The target is mycothiol-dependent maleylpyruvate isomerase from Micrococcales.

Target sequence: MVARHDLVTDPDLRLALLLARRGTSHFGRKLNELRDVDLDGPSRISGWSRRHVVAHAAYQARALVRLAEAAGVESRMYPPPAAQDELIAFGATLAPQALRNLFAHSAVHLDVQWRDTTPETWRNTLVLPDGGELPLADTVWFRAHEVWIHAVDLDNGARFEELPGQIAEYCPPGGRRILACTDNGPAPMARP

Starting minibinder sequence: MSEAIRSFFENLDDADELRKSTEKVVEEIRKEKGSSPRIEALVEEFREAADRLIEFLEAGDDDEREFYRLIDDVEDAFFYLVKA

Nothing here was measured experimentally; both the structures and the effects on binding are computational predictions.

## Candidate 1: E75Q

The replacement E75Q removes the charge from Glu75, which sits in the binder's fourth helix and forms a salt bridge with target Arg62. Predicted binding is about the same as for the starting design, which remains the best design so far. Gln75 only grazes target Arg62 and Leu102, while binder Arg69 gains a salt bridge with target Glu69. Either the original bridge contributes little or the new one makes up for it.

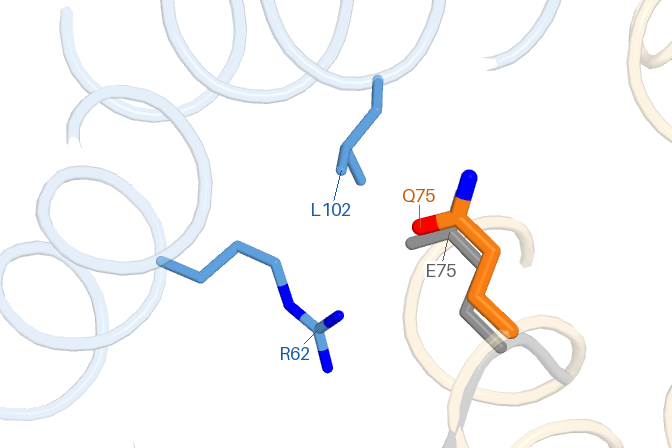
E75Q beside target Arg62 and Leu102, with the old side chain gray, the new one orange and target residues blue. Here and below, any dashes link polar atoms that lie close in one sampled model; the description keeps to bonds found in a majority of the models.

## Candidate 2: E10D

In the binder's first helix, Glu10 rests against target Gln97 and Ala98, and its backbone hydrogen-bonds to target Asn101. E10D keeps the charge but shortens the side chain by one carbon. This is predicted to weaken binding greatly. Asp10 retains only the Gln97 contact. Aspartate suits helices less well than glutamate, so it may disturb the local fit.

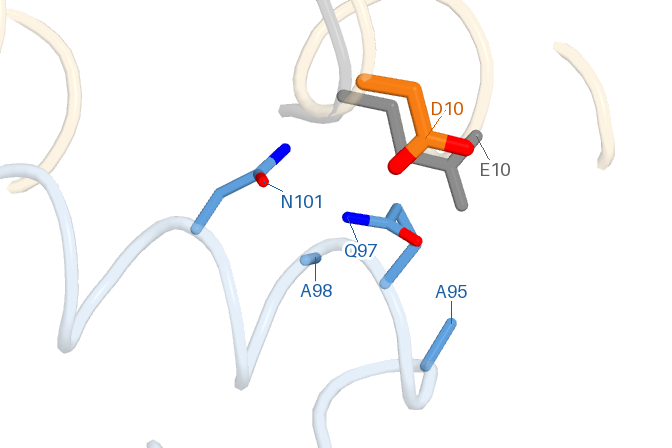
E10D with target Ala95, Gln97, Ala98 and Asn101.

## Candidate 3: E64F

E64F puts an aromatic ring in the fourth helix, where binder Glu64 forms a salt bridge with target Arg4 and touches target Val112. The prediction is much weaker binding. The model cannot place this candidate reliably, so there are no new contacts to interpret, though losing the charge pair is a plausible cost.

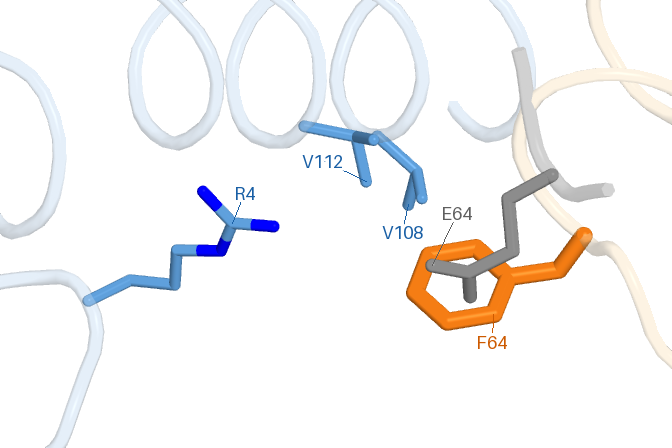
E64F with target Arg4, Val108 and Val112.

## Candidate 4: Y68F+R69A

Y68F+R69A alters neighbors in the fourth helix. Binder Tyr68 lies against target His105, Val108 and His109, while binder Arg69 only brushes His109. Together the replacements are predicted to weaken binding. Phe68 keeps His105 and Val108 but loses His109, and Ala69 remains marginal. The tyrosine hydroxyl may matter, but its removal cannot be separated from the loss of the arginine.

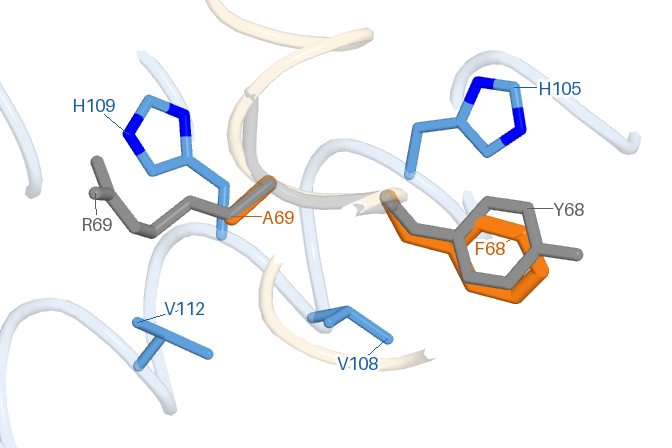
Y68F+R69A with target His105, Val108, His109 and Val112, the old binder overlaid on the new pose.

## Candidate 5: E10S

E10S gives the binder a small polar side chain where Glu10 meets target Gln97, Ala98 and Asn101. Binding is predicted to weaken sharply. Ser10 keeps Ala98 and the backbone hydrogen bond to Asn101 but loses Gln97. Binder Met1 gains contact with target Phe90 and Thr93, while binder Phe79 leaves Phe90. Keeping the backbone bond is evidently not enough, and the wider rearrangement may be part of the cost.

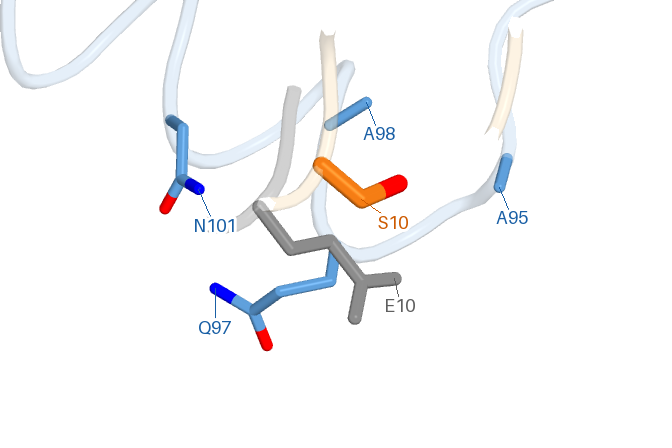
E10S beside target Ala95, Gln97, Ala98 and Asn101.

## Candidate 6: F79Y

Late in the fourth helix, binder Phe79 nestles against target Glu86, Leu87 and Phe90. F79Y adds a hydroxyl to its ring, and is predicted to weaken binding. Tyr79 holds Leu87 and Phe90 but loses Glu86, while binder Glu64 picks up a contact with target Met1. This largely nonpolar patch probably accommodates a hydroxyl poorly without a hydrogen-bond partner.

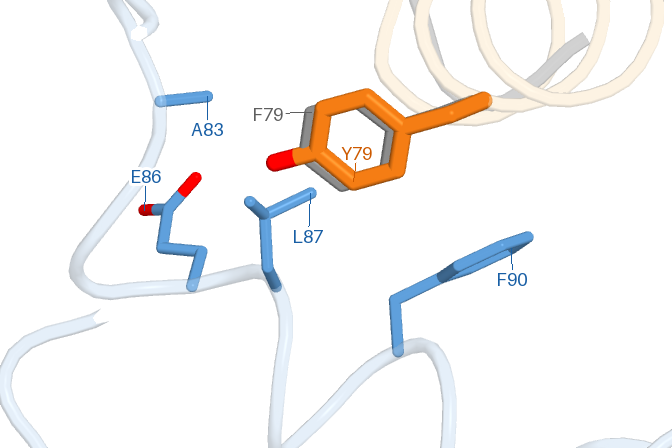
F79Y with target Ala83, Glu86, Leu87 and Phe90.

## Candidate 7: E64W

E64W exchanges binder Glu64, the partner of target Arg4 and Val112, for the largest aromatic side chain. It is predicted to weaken binding severely. As with phenylalanine, no trustworthy pose emerges. The two results suggest that this site prefers an acid to a bulky ring, without distinguishing the effect of charge from that of size.

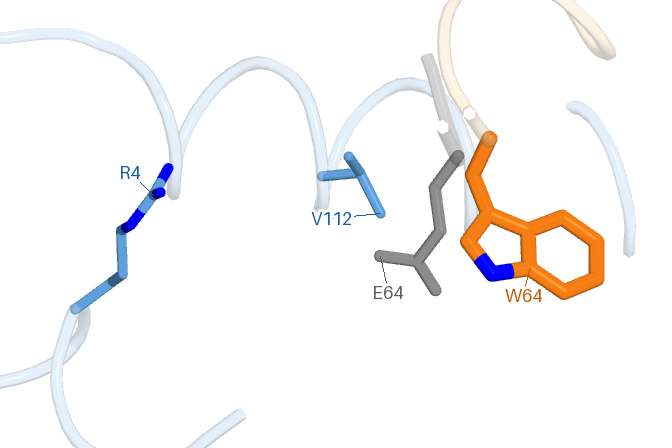
E64W with target Arg4 and Val112.

## Candidate 8: E10M

With E10M, a long uncharged side chain replaces binder Glu10 next to target Gln97, Ala98 and Asn101. The model predicts weaker binding. Met10 touches only Gln97. Binder Phe9 gains target Leu94, but binder Leu12 loses target His105, and the salt bridge from binder Arg65 to target Asp116 disappears. Again, the cost may lie partly in changes beyond the replaced residue.

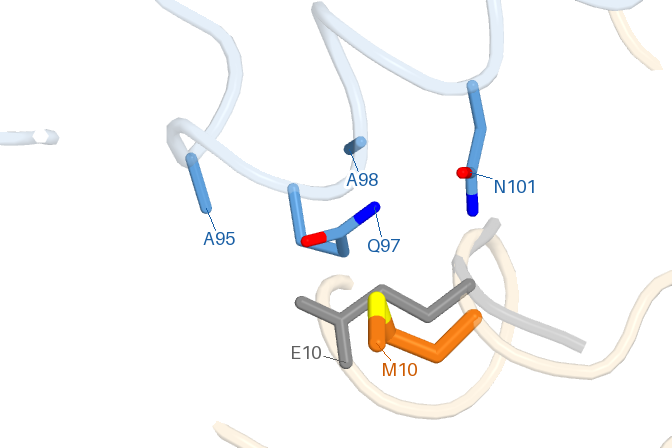
E10M near target Ala95, Gln97, Ala98 and Asn101.

## Candidate 9: D72A

Binder Asp72, in the fourth helix, meets target Arg62 through packing, a salt bridge and a backbone hydrogen bond, and also hydrogen-bonds to target His109. D72A trims its side chain to a methyl group. This is predicted to strengthen binding greatly, and the candidate becomes the best design so far.

Ala72 simply rests against Arg62, and even the salt bridge from binder Asp76 to that arginine is gone. Lost contacts do not explain a gain. One possibility is that stripping water from the aspartate costs more than its polar interactions repay.

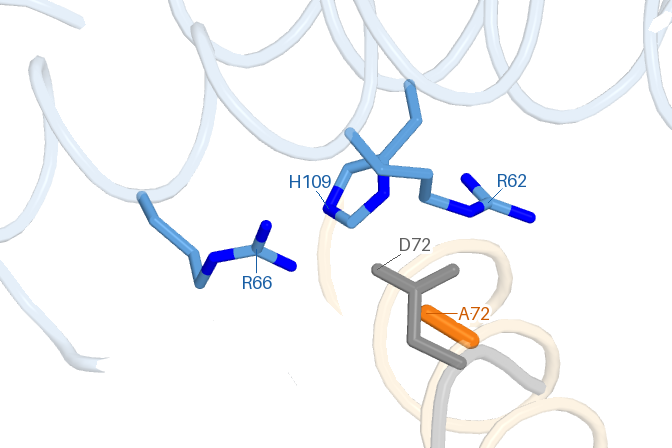
D72A with target Arg62, Arg66 and His109.

## Candidate 10: A4P

On the design carrying D72A, A4P replaces binder Ala4, an early first-helix residue with no lasting target contact. Binding is predicted to strengthen, so A4P is carried forward too. Pro4 makes no lasting contact either. Proline restricts the backbone and is often tolerated in a helix's first turn, so it may help indirectly by steadying this segment.

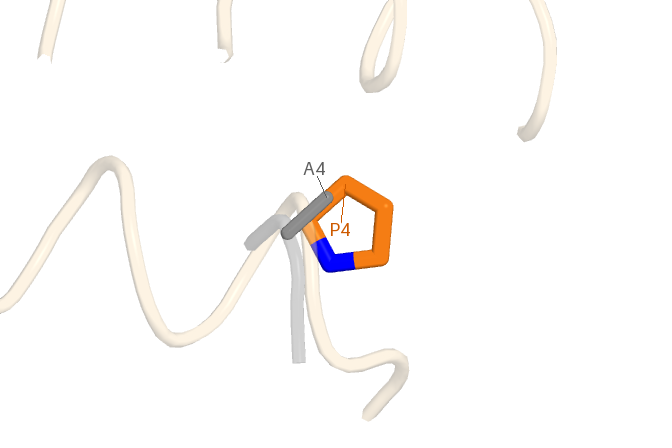
A4P, with no target residue close enough to draw.

## Candidate 11: M1F

Binder Met1, in the loop before the first helix, touches target Leu94. M1F makes this flexible side chain aromatic. Against the best design so far, predicted binding is much weaker. Phe1 and binder Ile5 settle on target Phe90 as the pose shifts. Binder Arg6 loses its packing with target Ala95, binder Phe9 its backbone bond to target Asn101, and binder Glu10 its contact with target Gln97. The new ring seems to draw the helix out of a better position.

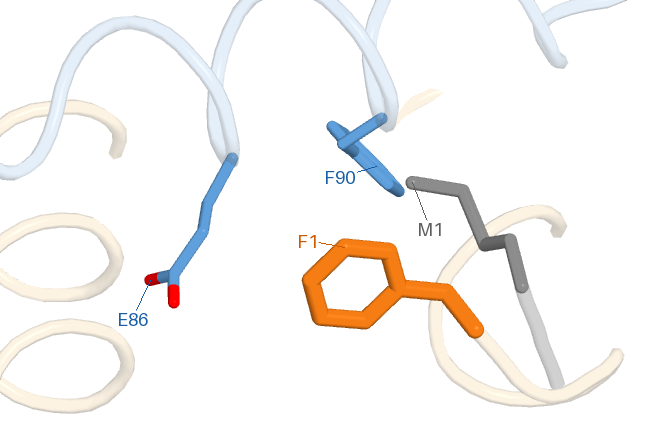
M1F with target Glu86 and Phe90, the old binder overlaid on the new pose.

## Candidate 12: R65Y

R65Y replaces binder Arg65, a fourth-helix residue that lies along target Val112, Gln113 and Asp116 and forms a salt bridge with the last. The replacement is predicted to weaken binding. Tyr65 hydrogen-bonds to target Glu69 and Gln113 and touches target His109, Val112 and Gln113. These interactions apparently fail to compensate for the charge pair with Asp116.

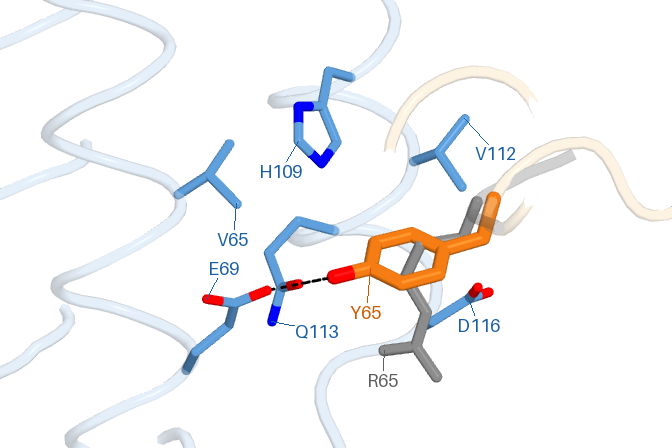
R65Y with target Val65, Glu69, His109, Val112, Gln113 and Asp116.

## Candidate 13: E17L+Y80E

E17L+Y80E changes binder Glu17, a second-helix residue with no persistent target contact, and binder Tyr80, which leans on target Pro81 from the fourth helix. The pair is predicted to strengthen binding and joins D72A and A4P in the best design so far. Neither new residue makes a steady contact with the target, so the interface offers no explanation. Leucine and glutamate both suit helices and might help the binder's fold, but neither can be credited alone.

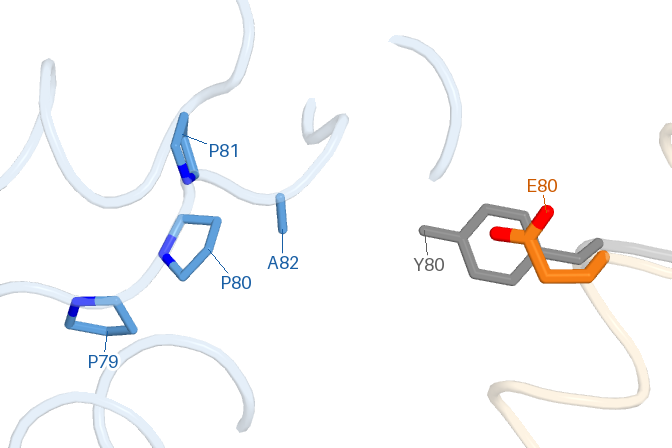
Y80E with target Pro79, Pro80, Pro81 and Ala82.

## Candidate 14: S7Y

In the first helix, binder Ser7 lightly touches target Ala95 and Ala98. S7Y introduces a much larger side chain, and is predicted to weaken binding substantially. Tyr7 finds no stable contact and the pose shifts. Binder Met1 and Ile5 meet target Phe90, while binder Arg6 loses its hydrogen bonds to the backbone of target Thr93 and Ala95. The ring probably does not fit where the helix approaches the target.

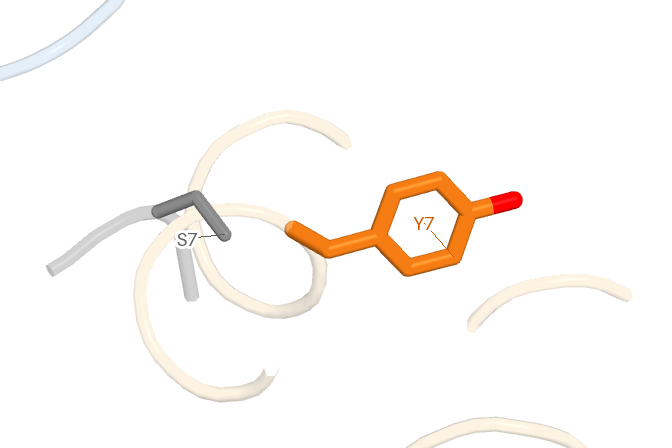
S7Y with the old binder overlaid on the new pose and no target residue near enough to draw.

## Candidate 15: A72S

A72S adds a hydroxyl to binder Ala72, which sits against target Arg62. Predicted binding is essentially unchanged, and alanine stays. Ser72 makes the same contact. Since a small polar group is tolerated, the earlier difficulty with aspartate more likely reflects its charge or size than polarity as such.

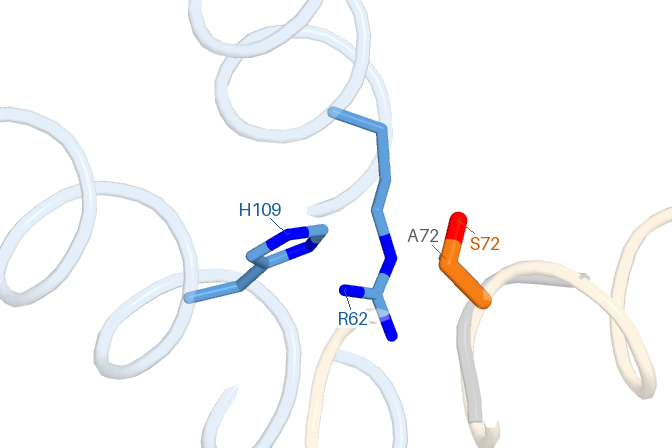
A72S with target Arg62 and His109.

## Candidate 16: Y68T

Y68T substitutes a short, branched side chain for the binder ring that spans target His105, Val108 and His109. A large loss of binding is predicted. Thr68 reaches only His109, and binder Arg6 loses its hydrogen bonds to target Thr93 and Ala95. Gains elsewhere include a salt bridge from binder Asp76 to target Arg66, but they seem unable to replace the ring's broad coverage of the target helix.

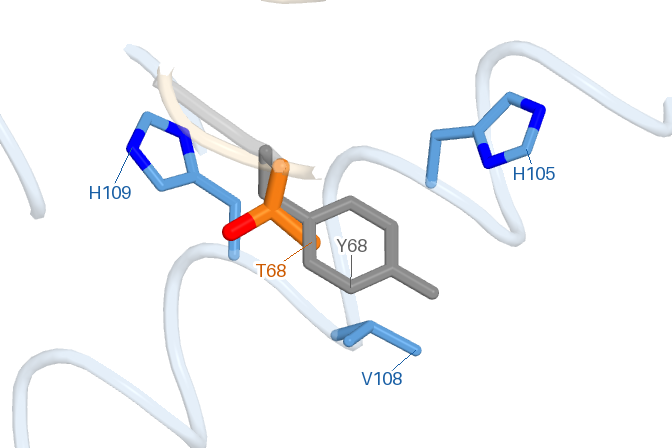
Y68T with target His105, Val108 and His109.

## Candidate 17: E10A

E10A shortens binder Glu10, which in the best design so far touches target Gln97 and Ala98. The predicted effect is negligible, and glutamate is retained. Ala10 keeps Gln97, while binder Asp13 gains a hydrogen bond to target His105. The charge thus appears dispensable here. Alanine favors helices more than aspartate or serine does, but those replacements and methionine were tried on the starting design, so the comparison is indirect.

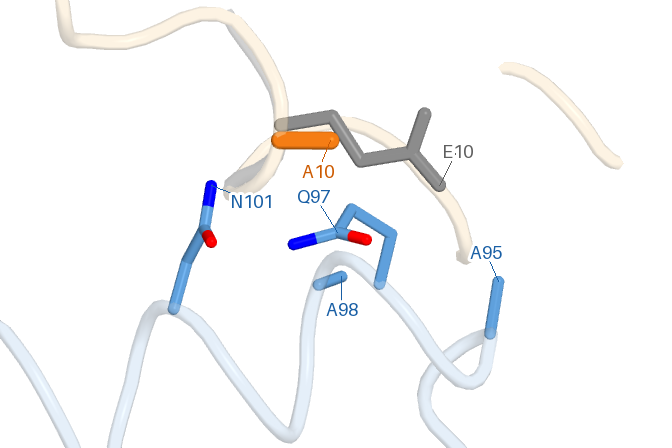
E10A with target Ala95, Gln97, Ala98 and Asn101.

## Candidate 18: S7N+F9L

S7N+F9L changes two first-helix residues. Binder Ser7 skims target Ala95 and Ala98, while binder Phe9 contacts target Phe90, Leu94, Ala98 and Leu102 and bonds through its backbone to target Asn101. Predicted binding stays about level, and the pair is not kept. Asn7 remains peripheral. Leu9 loses Phe90 and Leu94 but preserves the rest, and binder Glu75 gains contact with Leu102. A smaller hydrophobic residue may suffice, although the two replacements could offset each other.

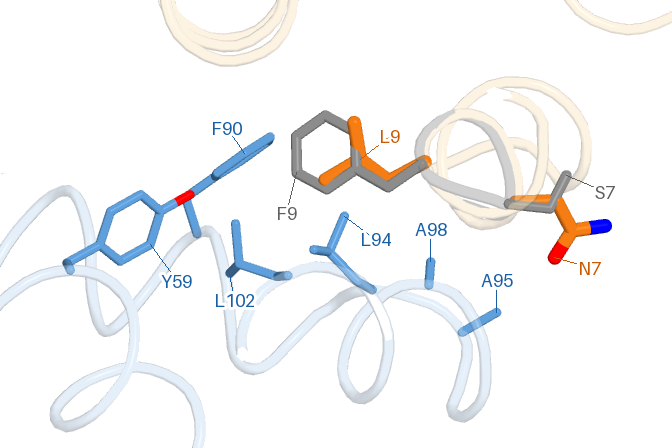
S7N+F9L with target Tyr59, Phe90, Leu94, Ala95, Ala98 and Leu102.

## The final design and what the predictions favor

The best design overall is candidate 13, which carries A4P+E17L+D72A+Y80E and is predicted to bind much more strongly than the starting design.

Final sequence: MSEPIRSFFENLDDADLLRKSTEKVVEEIRKEKGSSPRIEALVEEFREAADRLIEFLEAGDDDEREFYRLIADVEDAFFELVKA

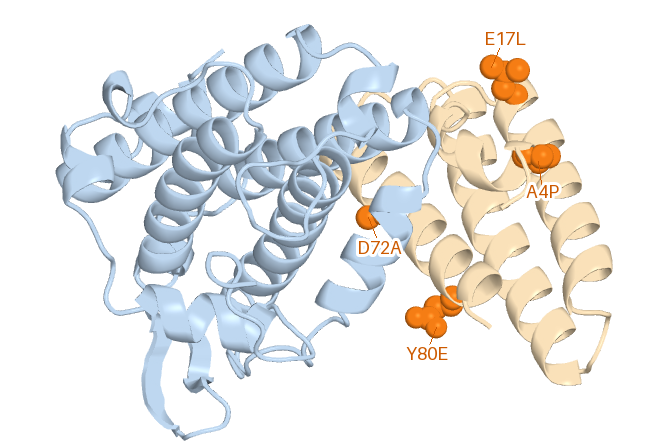
The final complex, with the target pale blue, the binder pale orange and side chains that differ from the start as orange spheres.

The binder's first and fourth helices carry this confidently modelled interface. Along the fourth, the predictions favor an acid at position 64, which in the final design pairs with target Arg115, and arginine at 65 for target Asp116. They favor tyrosine at 68 across target His105, Val108 and His109, a small uncharged residue at 72 against target Arg62, and phenylalanine at 79 by target Leu87 and Phe90. Binder Phe78 and Val82 also cover Phe90, and binder Lys83 pairs with target Glu86, though these three were never varied.

In the first helix, the favored pose has binder Arg6 bonded to the backbone of target Thr93 and Ala95, a hydrophobic residue at 9 against target Ala98 and Leu102, and glutamate or alanine at 10. Away from direct contact, the predictions favor binder Pro4 and the combination of Leu17 with Glu80.

They argue against aromatic replacements at binder positions 1, 7, 64 and 65, threonine at 68, aspartate at 72 and tyrosine at 79, and, at least in the starting design, against aspartate, serine or methionine at 10.